Substitutions in a nanobody against a bacterial nucleotidyltransferase domain-containing protein

The target, a bacterial nucleotidyltransferase domain-containing protein: MKAHLPAYPLYGPELPASIADLVRLGVFLSDPDRVLLFGSQARGSAAPWSDWDLAFVGIRDRGGFTRLRIDVEEEPITLRDVDLVPFEEAGAGLQEEILRDGVVLYEK

The starting nanobody, numbered sequentially along its chain: QVQLQESGGGSVQAGGSLTLSCAASGYISDKAWIGWFRQAPGKENEGVAAIVIEDGGATYADSVKGRFTISRDNAKDTVYLRMNSLKPEDTAIYYCASLSISSSSAIIKSYWGQGTQVTVSS

Folding the sequences together gives this model.
Amino acid sequence: MKAHLPAYPLYGPELPASIADLVRLGVFLSDPDRVLLFGSQARGSAAPWSDWDLAFVGIRDRGGFTRLRIDVEEEPITLRDVDLVPFEEAGAGLQEEILRDGVVLYEK
Amino acid sequence: QVQLQESGGGSVQAGGSLTLSCAASGYISDKAWIGWFRQAPGKENEGVAAIVIEDGGATYADSVKGRFTISRDNAKDTVYLRMNSLKPEDTAIYYCASLSISSSSAIIKSYWGQGTQVTVSS
Repeated sequence: MKAHLPAYPLYGPELPASIADLVRLGVFLSDPDRVLLFGSQARGSAAPWSDWDLAFVGIRDRGGFTRLRIDVEEEPITLRDVDLVPFEEAGAGLQEEILRDGVVLYEK
Repeated sequence: QVQLQESGGGSVQAGGSLTLSCAASGYISDKAWIGWFRQAPGKENEGVAAIVIEDGGATYADSVKGRFTISRDNAKDTVYLRMNSLKPEDTAIYYCASLSISSSSAIIKSYWGQGTQVTVSS
């Protein structure tokens, strides 16, 4: 078996392969405590064009996370937007939403 | 169109050092990551270290922090993995990879080298 990203175990709902790969890459690059899915995809109410909202909690490699976030934002041709949220930097209202609706995808 | 060639593998005693090189040819975006991954017999592929071409930012797996250092040359044609204080558990085939984000149907594009064997004897 060669040429694949590390296969970190993921929990929660089944994700599109591209989103699962992005979560695994984000885990490798940013070394977080947890990654949570939130927003409409977590609530099960998403339309086909809905964003994928991913919260990263306890990020240990901020440079890796920041670069990943920039790389994602600079790819404007994506049919669906992906939002990478550093939990500790989010405002209190967004933090409450993430804790209320969030589904754990990854935990160290 | 991107080709990666690893070199520098070999056998050493525990506690020894090796430096791996990854020579890149073809176009690699300044925003790409170049990373080292390893696969030991009977184990899954594991990320080791990665460096961003544009600014040299580096990340490391917990198992190698403090022992391994990733770096690049000034021309950004070659990425190095300096491995110190080697342990038998570091025995693996080491692969160099170029990783980038794409907005098409595949979020991650990757190009992989052929691998170089590192063997650490106790």

All structures and binding effects described here were predicted by computation, and none was measured in a laboratory.

1. The first mutant combined W33Y in CDR1 with T59W in CDR2, and computed binding went down. In the starting binder, W33 lay against the target's L29, G64 and R67, while T59 hydrogen-bonded to the target's D61 and the backbone of L29. The mutant could not be placed reliably. Tryptophan may have been too bulky for the threonine's site, but either substitution could have been responsible. The starting design remained the parent, the best so far.

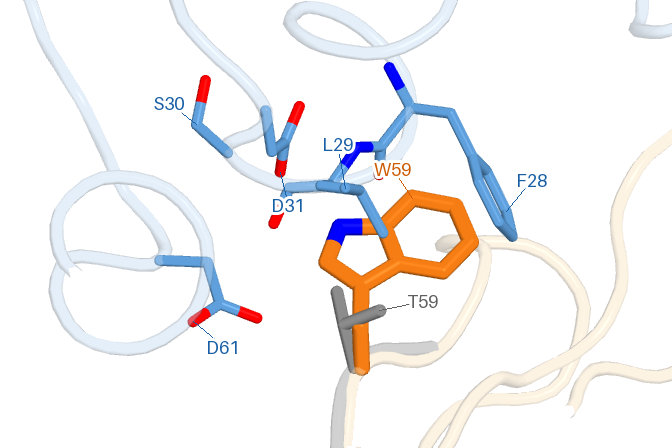
T59W near target F28, L29 and D61, with the mutant laid onto the parent's pose and the old side chain gray, the new one orange and target residues blue. Each close-up shows one of several predicted models, with close polar atoms joined by dashes; a bond that most other predictions lack is treated as absent in the text.

2. With D55E in CDR2 and I101V in CDR3, predicted binding was reduced. The binder's D55 had formed a salt bridge with target R67, and its I101 had rested on target D71 and E75. Both substitutions were conservative, one adding a carbon and the other removing one, yet no dependable pose emerged. Side-chain length may have mattered at one or both sites.

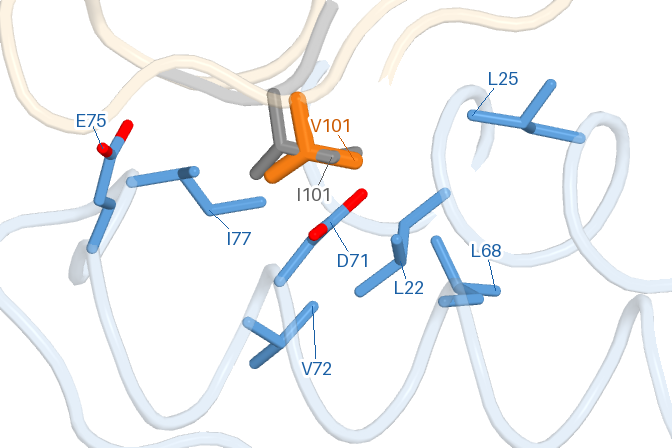
I101V among target L68, D71, V72 and E75.

3. Next came V52F in CDR2 and S104G in CDR3, and computed binding went up sharply. The binder's F52 lay on target R67 as the valine had, but an aromatic ring offers an arginine a broader face. Its S104 had held no lasting contact, whereas G104 made a backbone hydrogen bond with target D81, perhaps helped by glycine's flexibility. Elsewhere, the binder's E44 and N45 engaged target A7, and its K31 traded a salt bridge with target E74 for contact with I70. The gain could not be divided between the substitutions, and both went into the new parent.

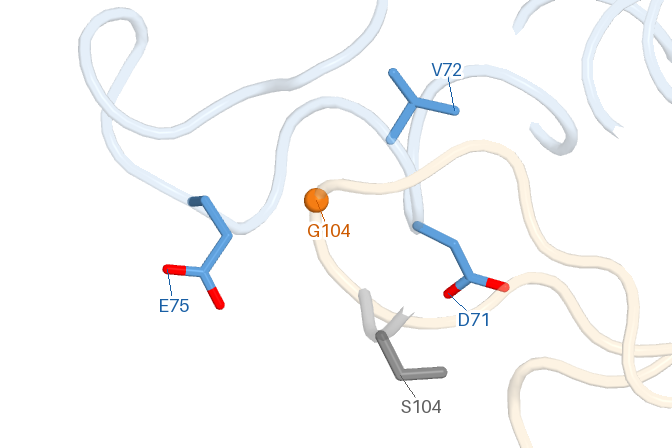
S104G near target D71, V72 and E75, with the parent laid onto the mutant's pose.

4. Predicted binding was greatly reduced by K31W in CDR1 together with I101K in CDR3. In the parent, K31 touched target I70, and I101 sat on target L68 and D71. No reliable complex was obtained for the mutant. The pair removed a positive charge near an acidic stretch of the target and put one on a partly nonpolar surface, and either could have been costly.

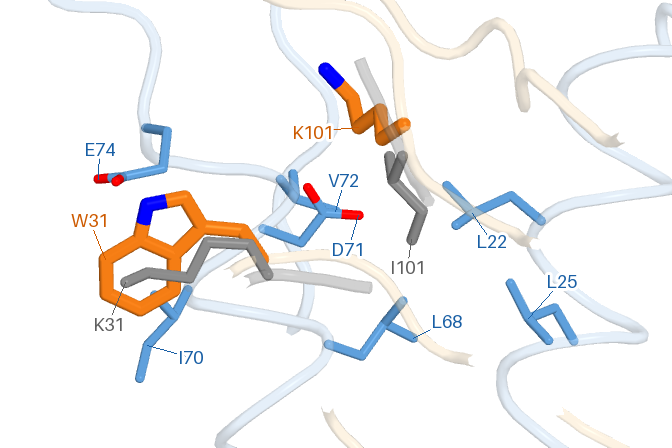
I101K and K31W beside target L68, I70, D71 and E74.

5. When K31R in CDR1 was paired with A106G in CDR3, predicted binding was improved. The binder's K31 had leaned on target I70, while R31 lay along target D71 and formed a salt bridge with E74, plausibly through arginine's longer reach. Binder A106 had grazed target S18, I19, L22 and V82, and G106 brushed only S18. Its neighbor I107 now settled onto target S18 and L22, so losing the methyl group may have let the loop fit better. Either change could have helped, and this mutant became the parent.

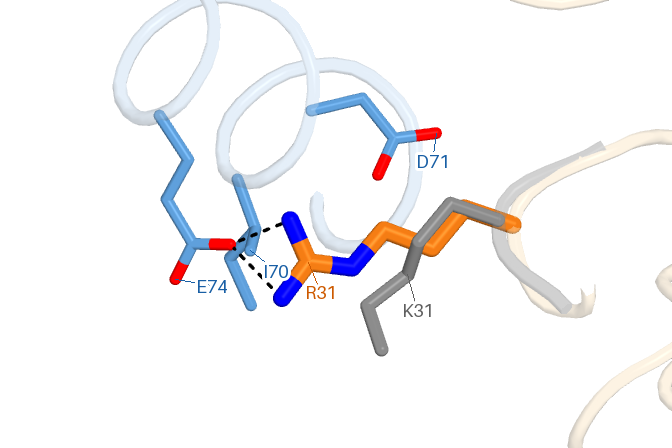
K31R beside target I70, D71 and E74.

6. Two aromatic substitutions in CDR3, I101F and S105Y, sent computed binding down steeply. The binder's F101 kept the isoleucine's contacts with target L68, D71, V72 and E75 and also reached L22. Its Y105 met target L79, where the serine had found no regular partner. However, binder I107 lost its hold on target L22. The phenylalanine may have crowded it out, although the tyrosine could not be cleared of blame.

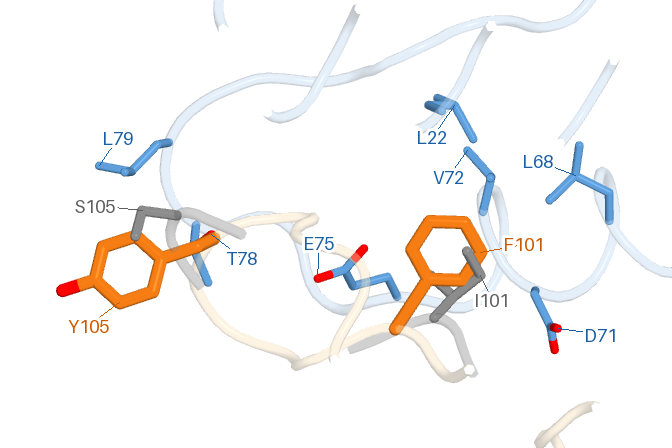
I101F and S105Y near target L22, L68, V72, E75 and L79.

7. For F52Q in CDR2 with I108K in CDR3, predicted binding was much reduced. The parent's F52 covered target R67, and its I108 lay against target D21 and L25. The mutant's position on the target was uncertain. Although lysine could in principle pair with that aspartate, its charge would be poorly accommodated against the leucine, which was one possible reason for the loss.

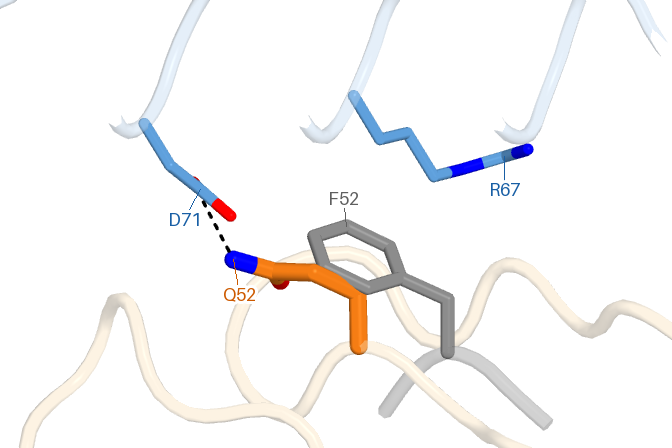
F52Q near target R67 and D71.

8. The CDR3 substitutions S103Y and G106K brought computed binding down a long way. The binder's S103 had hydrogen-bonded to target E75 through both backbone and side chain. Y103 still touched that glutamate but made neither bond, while binder K106 only skimmed target S18, as the glycine had. A small hydroxyl side chain probably suited the carboxylate better than a large ring did, though the lysine may also have contributed.

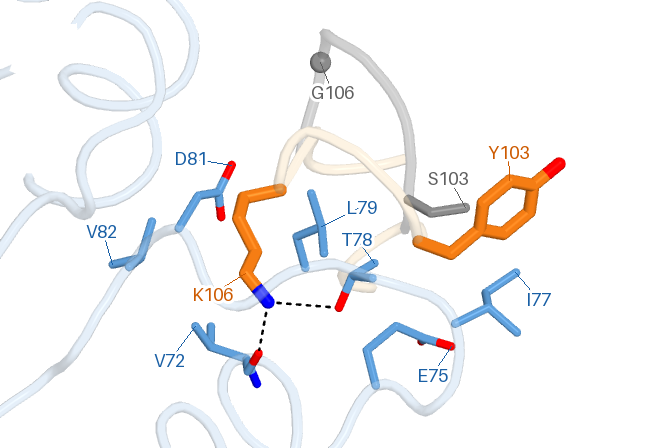
S103Y and G106K near target V72, E75, I77 and L79.

9. With F52E and T59I, both in CDR2, predicted binding was essentially unchanged. The binder's E52 stayed against target R67 and added a salt bridge to it. Its I59 gave up the threonine's hydrogen bond to target D61 but made van der Waals contact with F28, L29 and D61. Both substitutions may have been tolerated, or a gain at one site may have offset a loss at the other. The parent was retained.

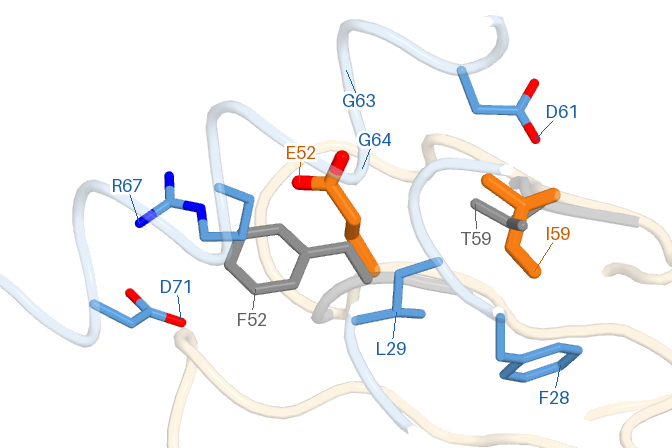
T59I and F52E near target F28, L29, D61 and R67.

10. Computed binding went down substantially for T59L in CDR2 with S103I in CDR3. The binder's L59 touched target F28, L29 and D61, as isoleucine had in the previous mutant. Its I103 remained on target E75 without the serine's hydrogen bonds, and framework residues E44 and N45 let go of target A7. Since a similar change at binder position 59 had come with no net loss, suspicion fell more on position 103.

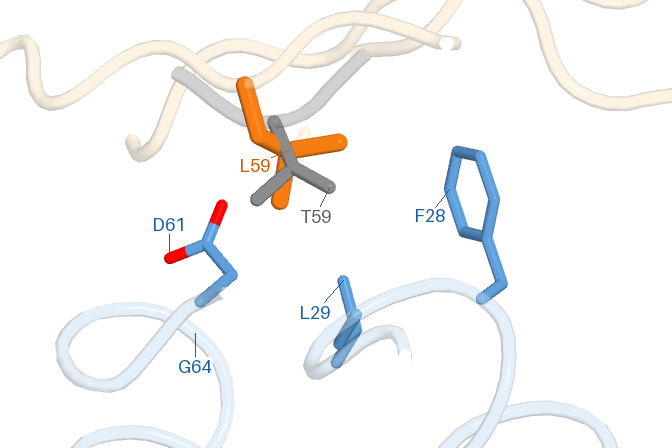
T59L among target F28, L29, D61 and G64.

11. Combining T59V in CDR2 with I108T in CDR3 left predicted binding strongly reduced. The binder's V59 rested on target F28 and L29, with no hydroxyl to offer D61. Its T108 made no persistent contact, where the isoleucine had covered target D21 and L25. The salt bridge from binder K65 to target D31 also disappeared. Threonine was probably too short and polar to replace that isoleucine, though its effect was not isolated.

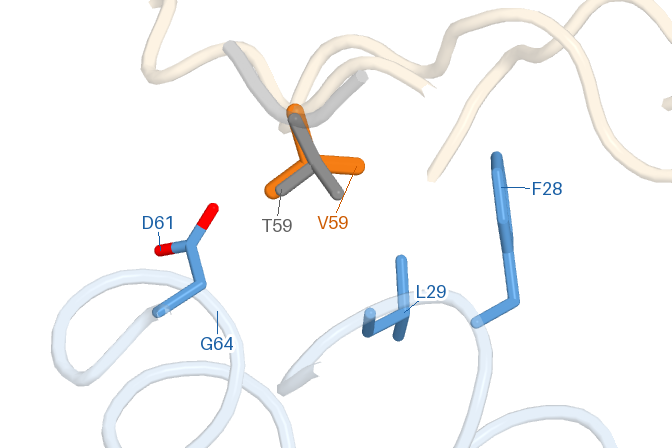
T59V among target F28, L29, D61 and G64.

12. The next mutant carried T59N in CDR2 and I101P in CDR3, and computed binding went far down. The parent's T59 engaged target L29 and D61, and its I101 spanned target L68, D71, V72 and E75. There was no trustworthy pose from which to read new contacts. Proline restricts the backbone and offers less nonpolar surface, so it could have disturbed both the loop's shape and its fit on this helix.

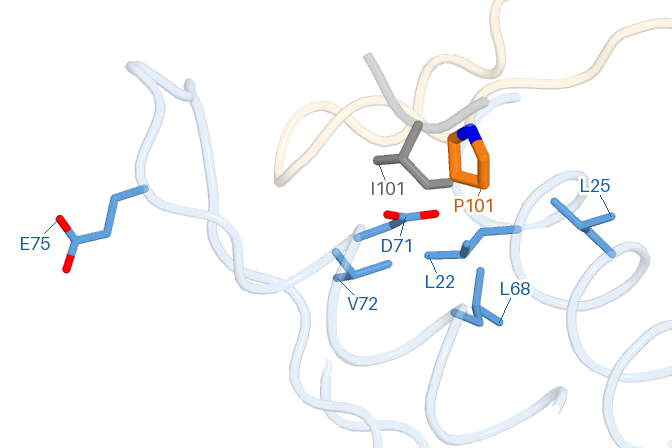
I101P among target L68, D71, V72 and E75.

13. Predicted binding was heavily reduced with L99T and S110A, both in CDR3. The binder's L99 had lain against target L5, while its S110 had no consistent partner. The mutant did not settle into a credible complex. Replacing leucine with a small polar residue might have weakened a hydrophobic contact or the support for the loop, but the contacts could not establish the cause.

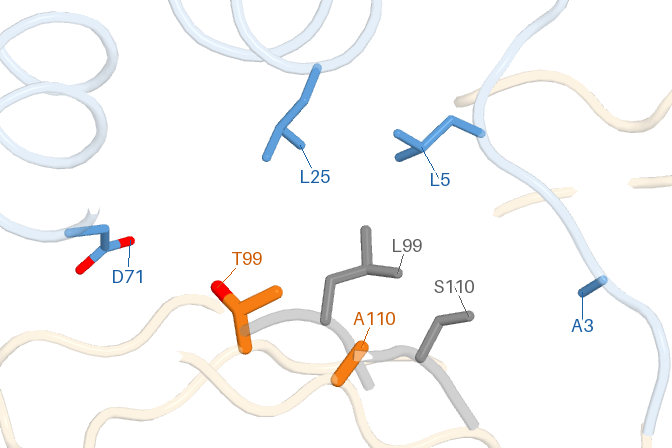
L99T and S110A near target A3, L5 and L25.

14. With A50K in CDR2 and S105D in CDR3, computed binding went down. The binder's A50 had touched only target F28. K50 extended to L29, hydrogen-bonded to its backbone and formed a salt bridge with target D61, while binder D105, like the serine, stayed clear of the target. Meanwhile, binder R31 lost contact with target D71, and binder E44 and N45 with target A7. Burying a charge and disturbing the rest of the interface may have cost more than the new bonds returned.

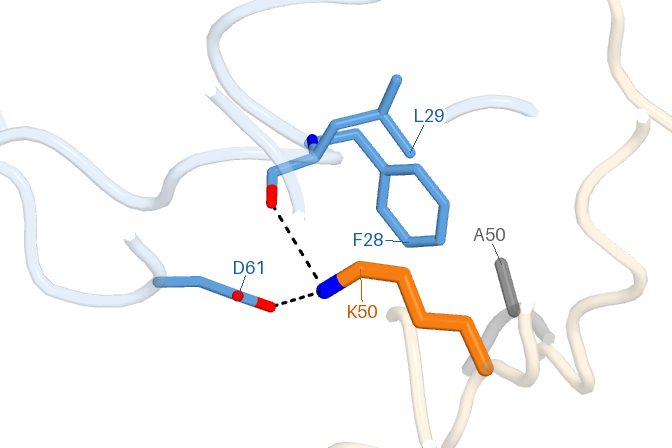
A50K beside target F28, L29 and D61.

15. W33N in CDR1 and S110W in CDR3 together gave greatly reduced predicted binding. The binder's W33 had covered target L29, R67 and L68, whereas N33 left both leucines and hydrogen-bonded to target R67 and D71. Binder W110 reached target L5, D21 and L25, which the serine had not held. The whole pose moved, and the binder's F37 and A50 came away from target F28. The new contacts apparently did not compensate for that lost hydrophobic packing.

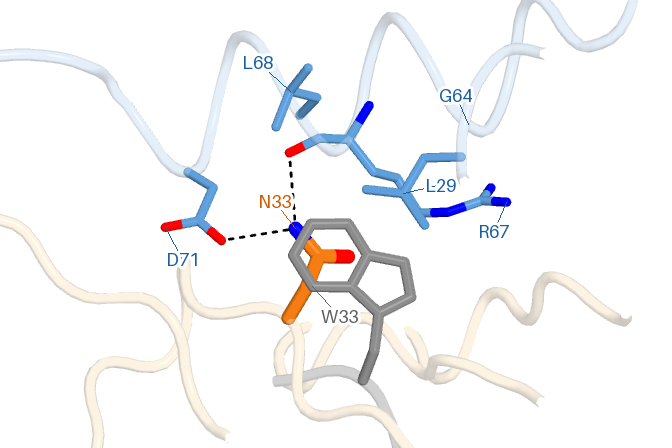
W33N near target L29, R67, L68 and D71.

16. Computed binding went down markedly when CDR3 received G106F and I108R. The parent's G106 only brushed target S18, and its I108 sat on target D21 and L25. No pose could be assigned with confidence. As with the earlier lysine at binder position 108, a charge beside the target's leucine may have been unfavorable, and a ring in place of glycine could also have strained the loop.

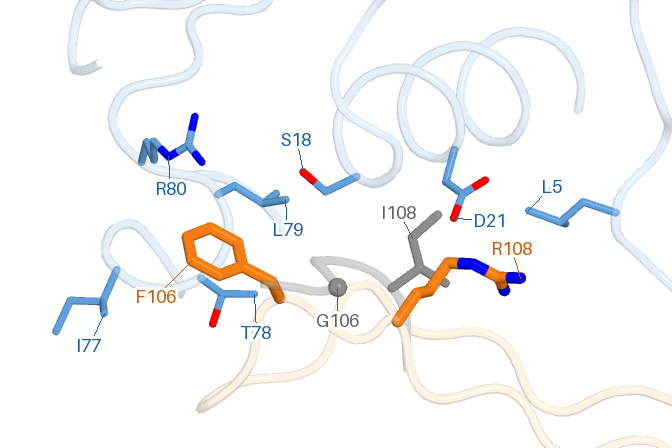
G106F and I108R near target L5, S18, D21 and L79.

17. For W33F in CDR1 with A58T in CDR2, predicted binding was improved. The binder's W33 had lain across target L29, R67 and L68, while the smaller F33 sat on L25 and L29. Binder F52 also gained contact with target L29, although binder L99 left target L5. The binder's T58, like the alanine, only grazed target D61. The contacts suggested a better fit of the two rings around the target's leucines, without excluding a role for the threonine. Both substitutions were carried into the new parent.

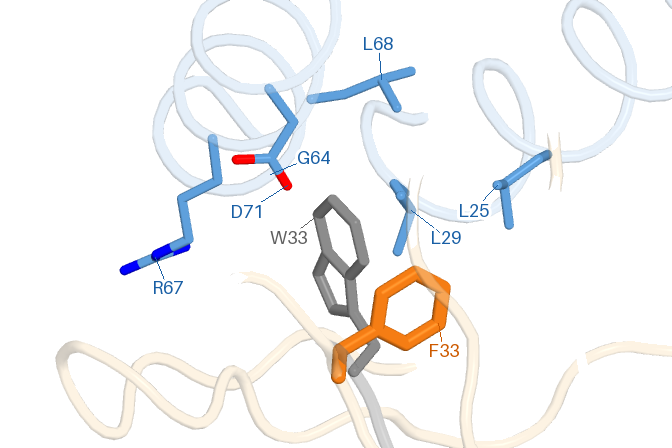
W33F near target L25, L29, R67 and L68.

18. G56D in CDR2 with S100F in CDR3 drove computed binding down sharply. Neither position held a stable contact with the target, before or after. Even so, the binder's D55, I101 and S103 lost their packing against target R67, L68 and E75, respectively. The effect was probably indirect, through the shapes of the two loops.

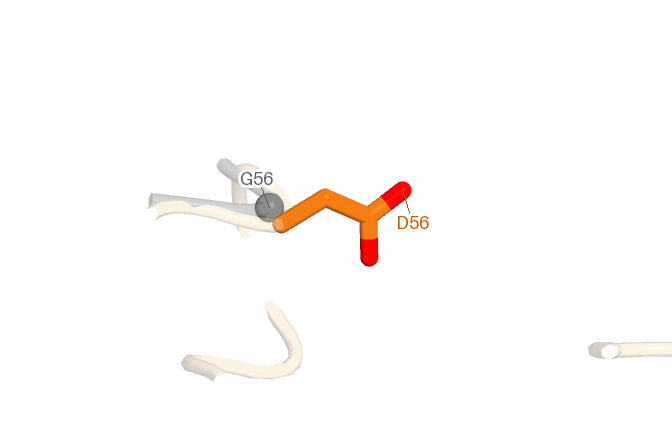
G56D, with no target residue close enough to be drawn.

19. When G56D in CDR2 was combined with I108V in CDR3, predicted binding was reduced. The binder's D56 again found no partner. Its V108 kept the isoleucine's contacts with target D21 and L25 and added L5 and L22, while binder S103 again lost its packing on target E75. These contacts did not clearly explain the decline, though the shared G56D was a reasonable suspect. The parent stayed in place.

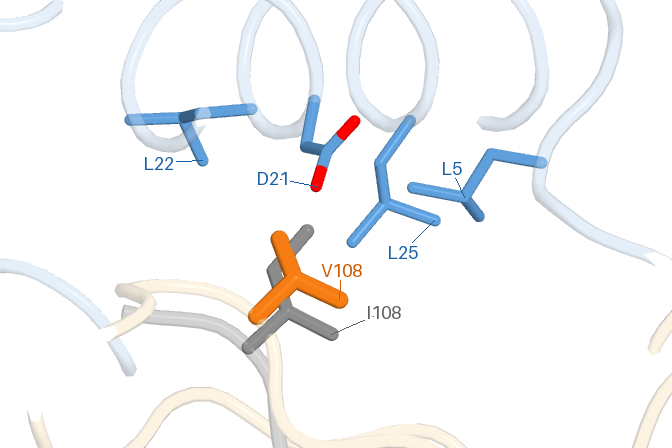
I108V among target L5, D21, L22 and L25.

The best design overall was mutant 17, which carried K31R, W33F, V52F, A58T, S104G and A106G. Its interface was modelled with confidence, and its predicted binding was greatly improved over the start.

Its sequence: QVQLQESGGGSVQAGGSLTLSCAASGYISDRAFIGWFRQAPGKENEGVAAIFIEDGGTTYADSVKGRFTISRDNAKDTVYLRMNSLKPEDTAIYYCASLSISSGSGIIKSYWGQGTQVTVSS

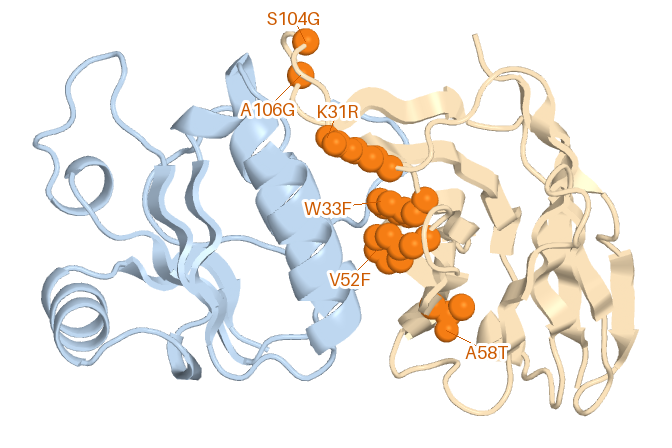
The whole final complex, with the target pale blue, the binder pale orange and the side chains that differ from the start as orange spheres.

For this target, the predictions favored a hydrophobic center with polar partners around it. At the center, the binder's F33, F37, A50 and F52 covered target L25, F28 and L29. In CDR3, binder I101 lay on target L68 and V72, while I107 and I108 covered target L22 and L25, so medium-sized aliphatic side chains appeared to suit these sites. The framework contributed too, with E44, N45 and W112 holding the target's stretch from H4 to A7.

Around that center, the favored design placed binder R31 against target E74, binder D55 against target R67, and the framework's D62 and K65 against target K108 and D31. Small hydroxyl side chains served at binder S103, bonded to target E75, and at binder T59, bonded to target D61, although isoleucine at 59 with glutamate at 52 did about as well. Glycines at binder positions 104 and 106 each accompanied a predicted gain.

The predictions disfavored mutants that replaced the binder's I101 or I108, put bulk at 103 or 106, or introduced a charge at 50 or 56. Because every substitution came with a partner, these preferences remained inferences, and extra contacts at one site often came with lower computed binding overall.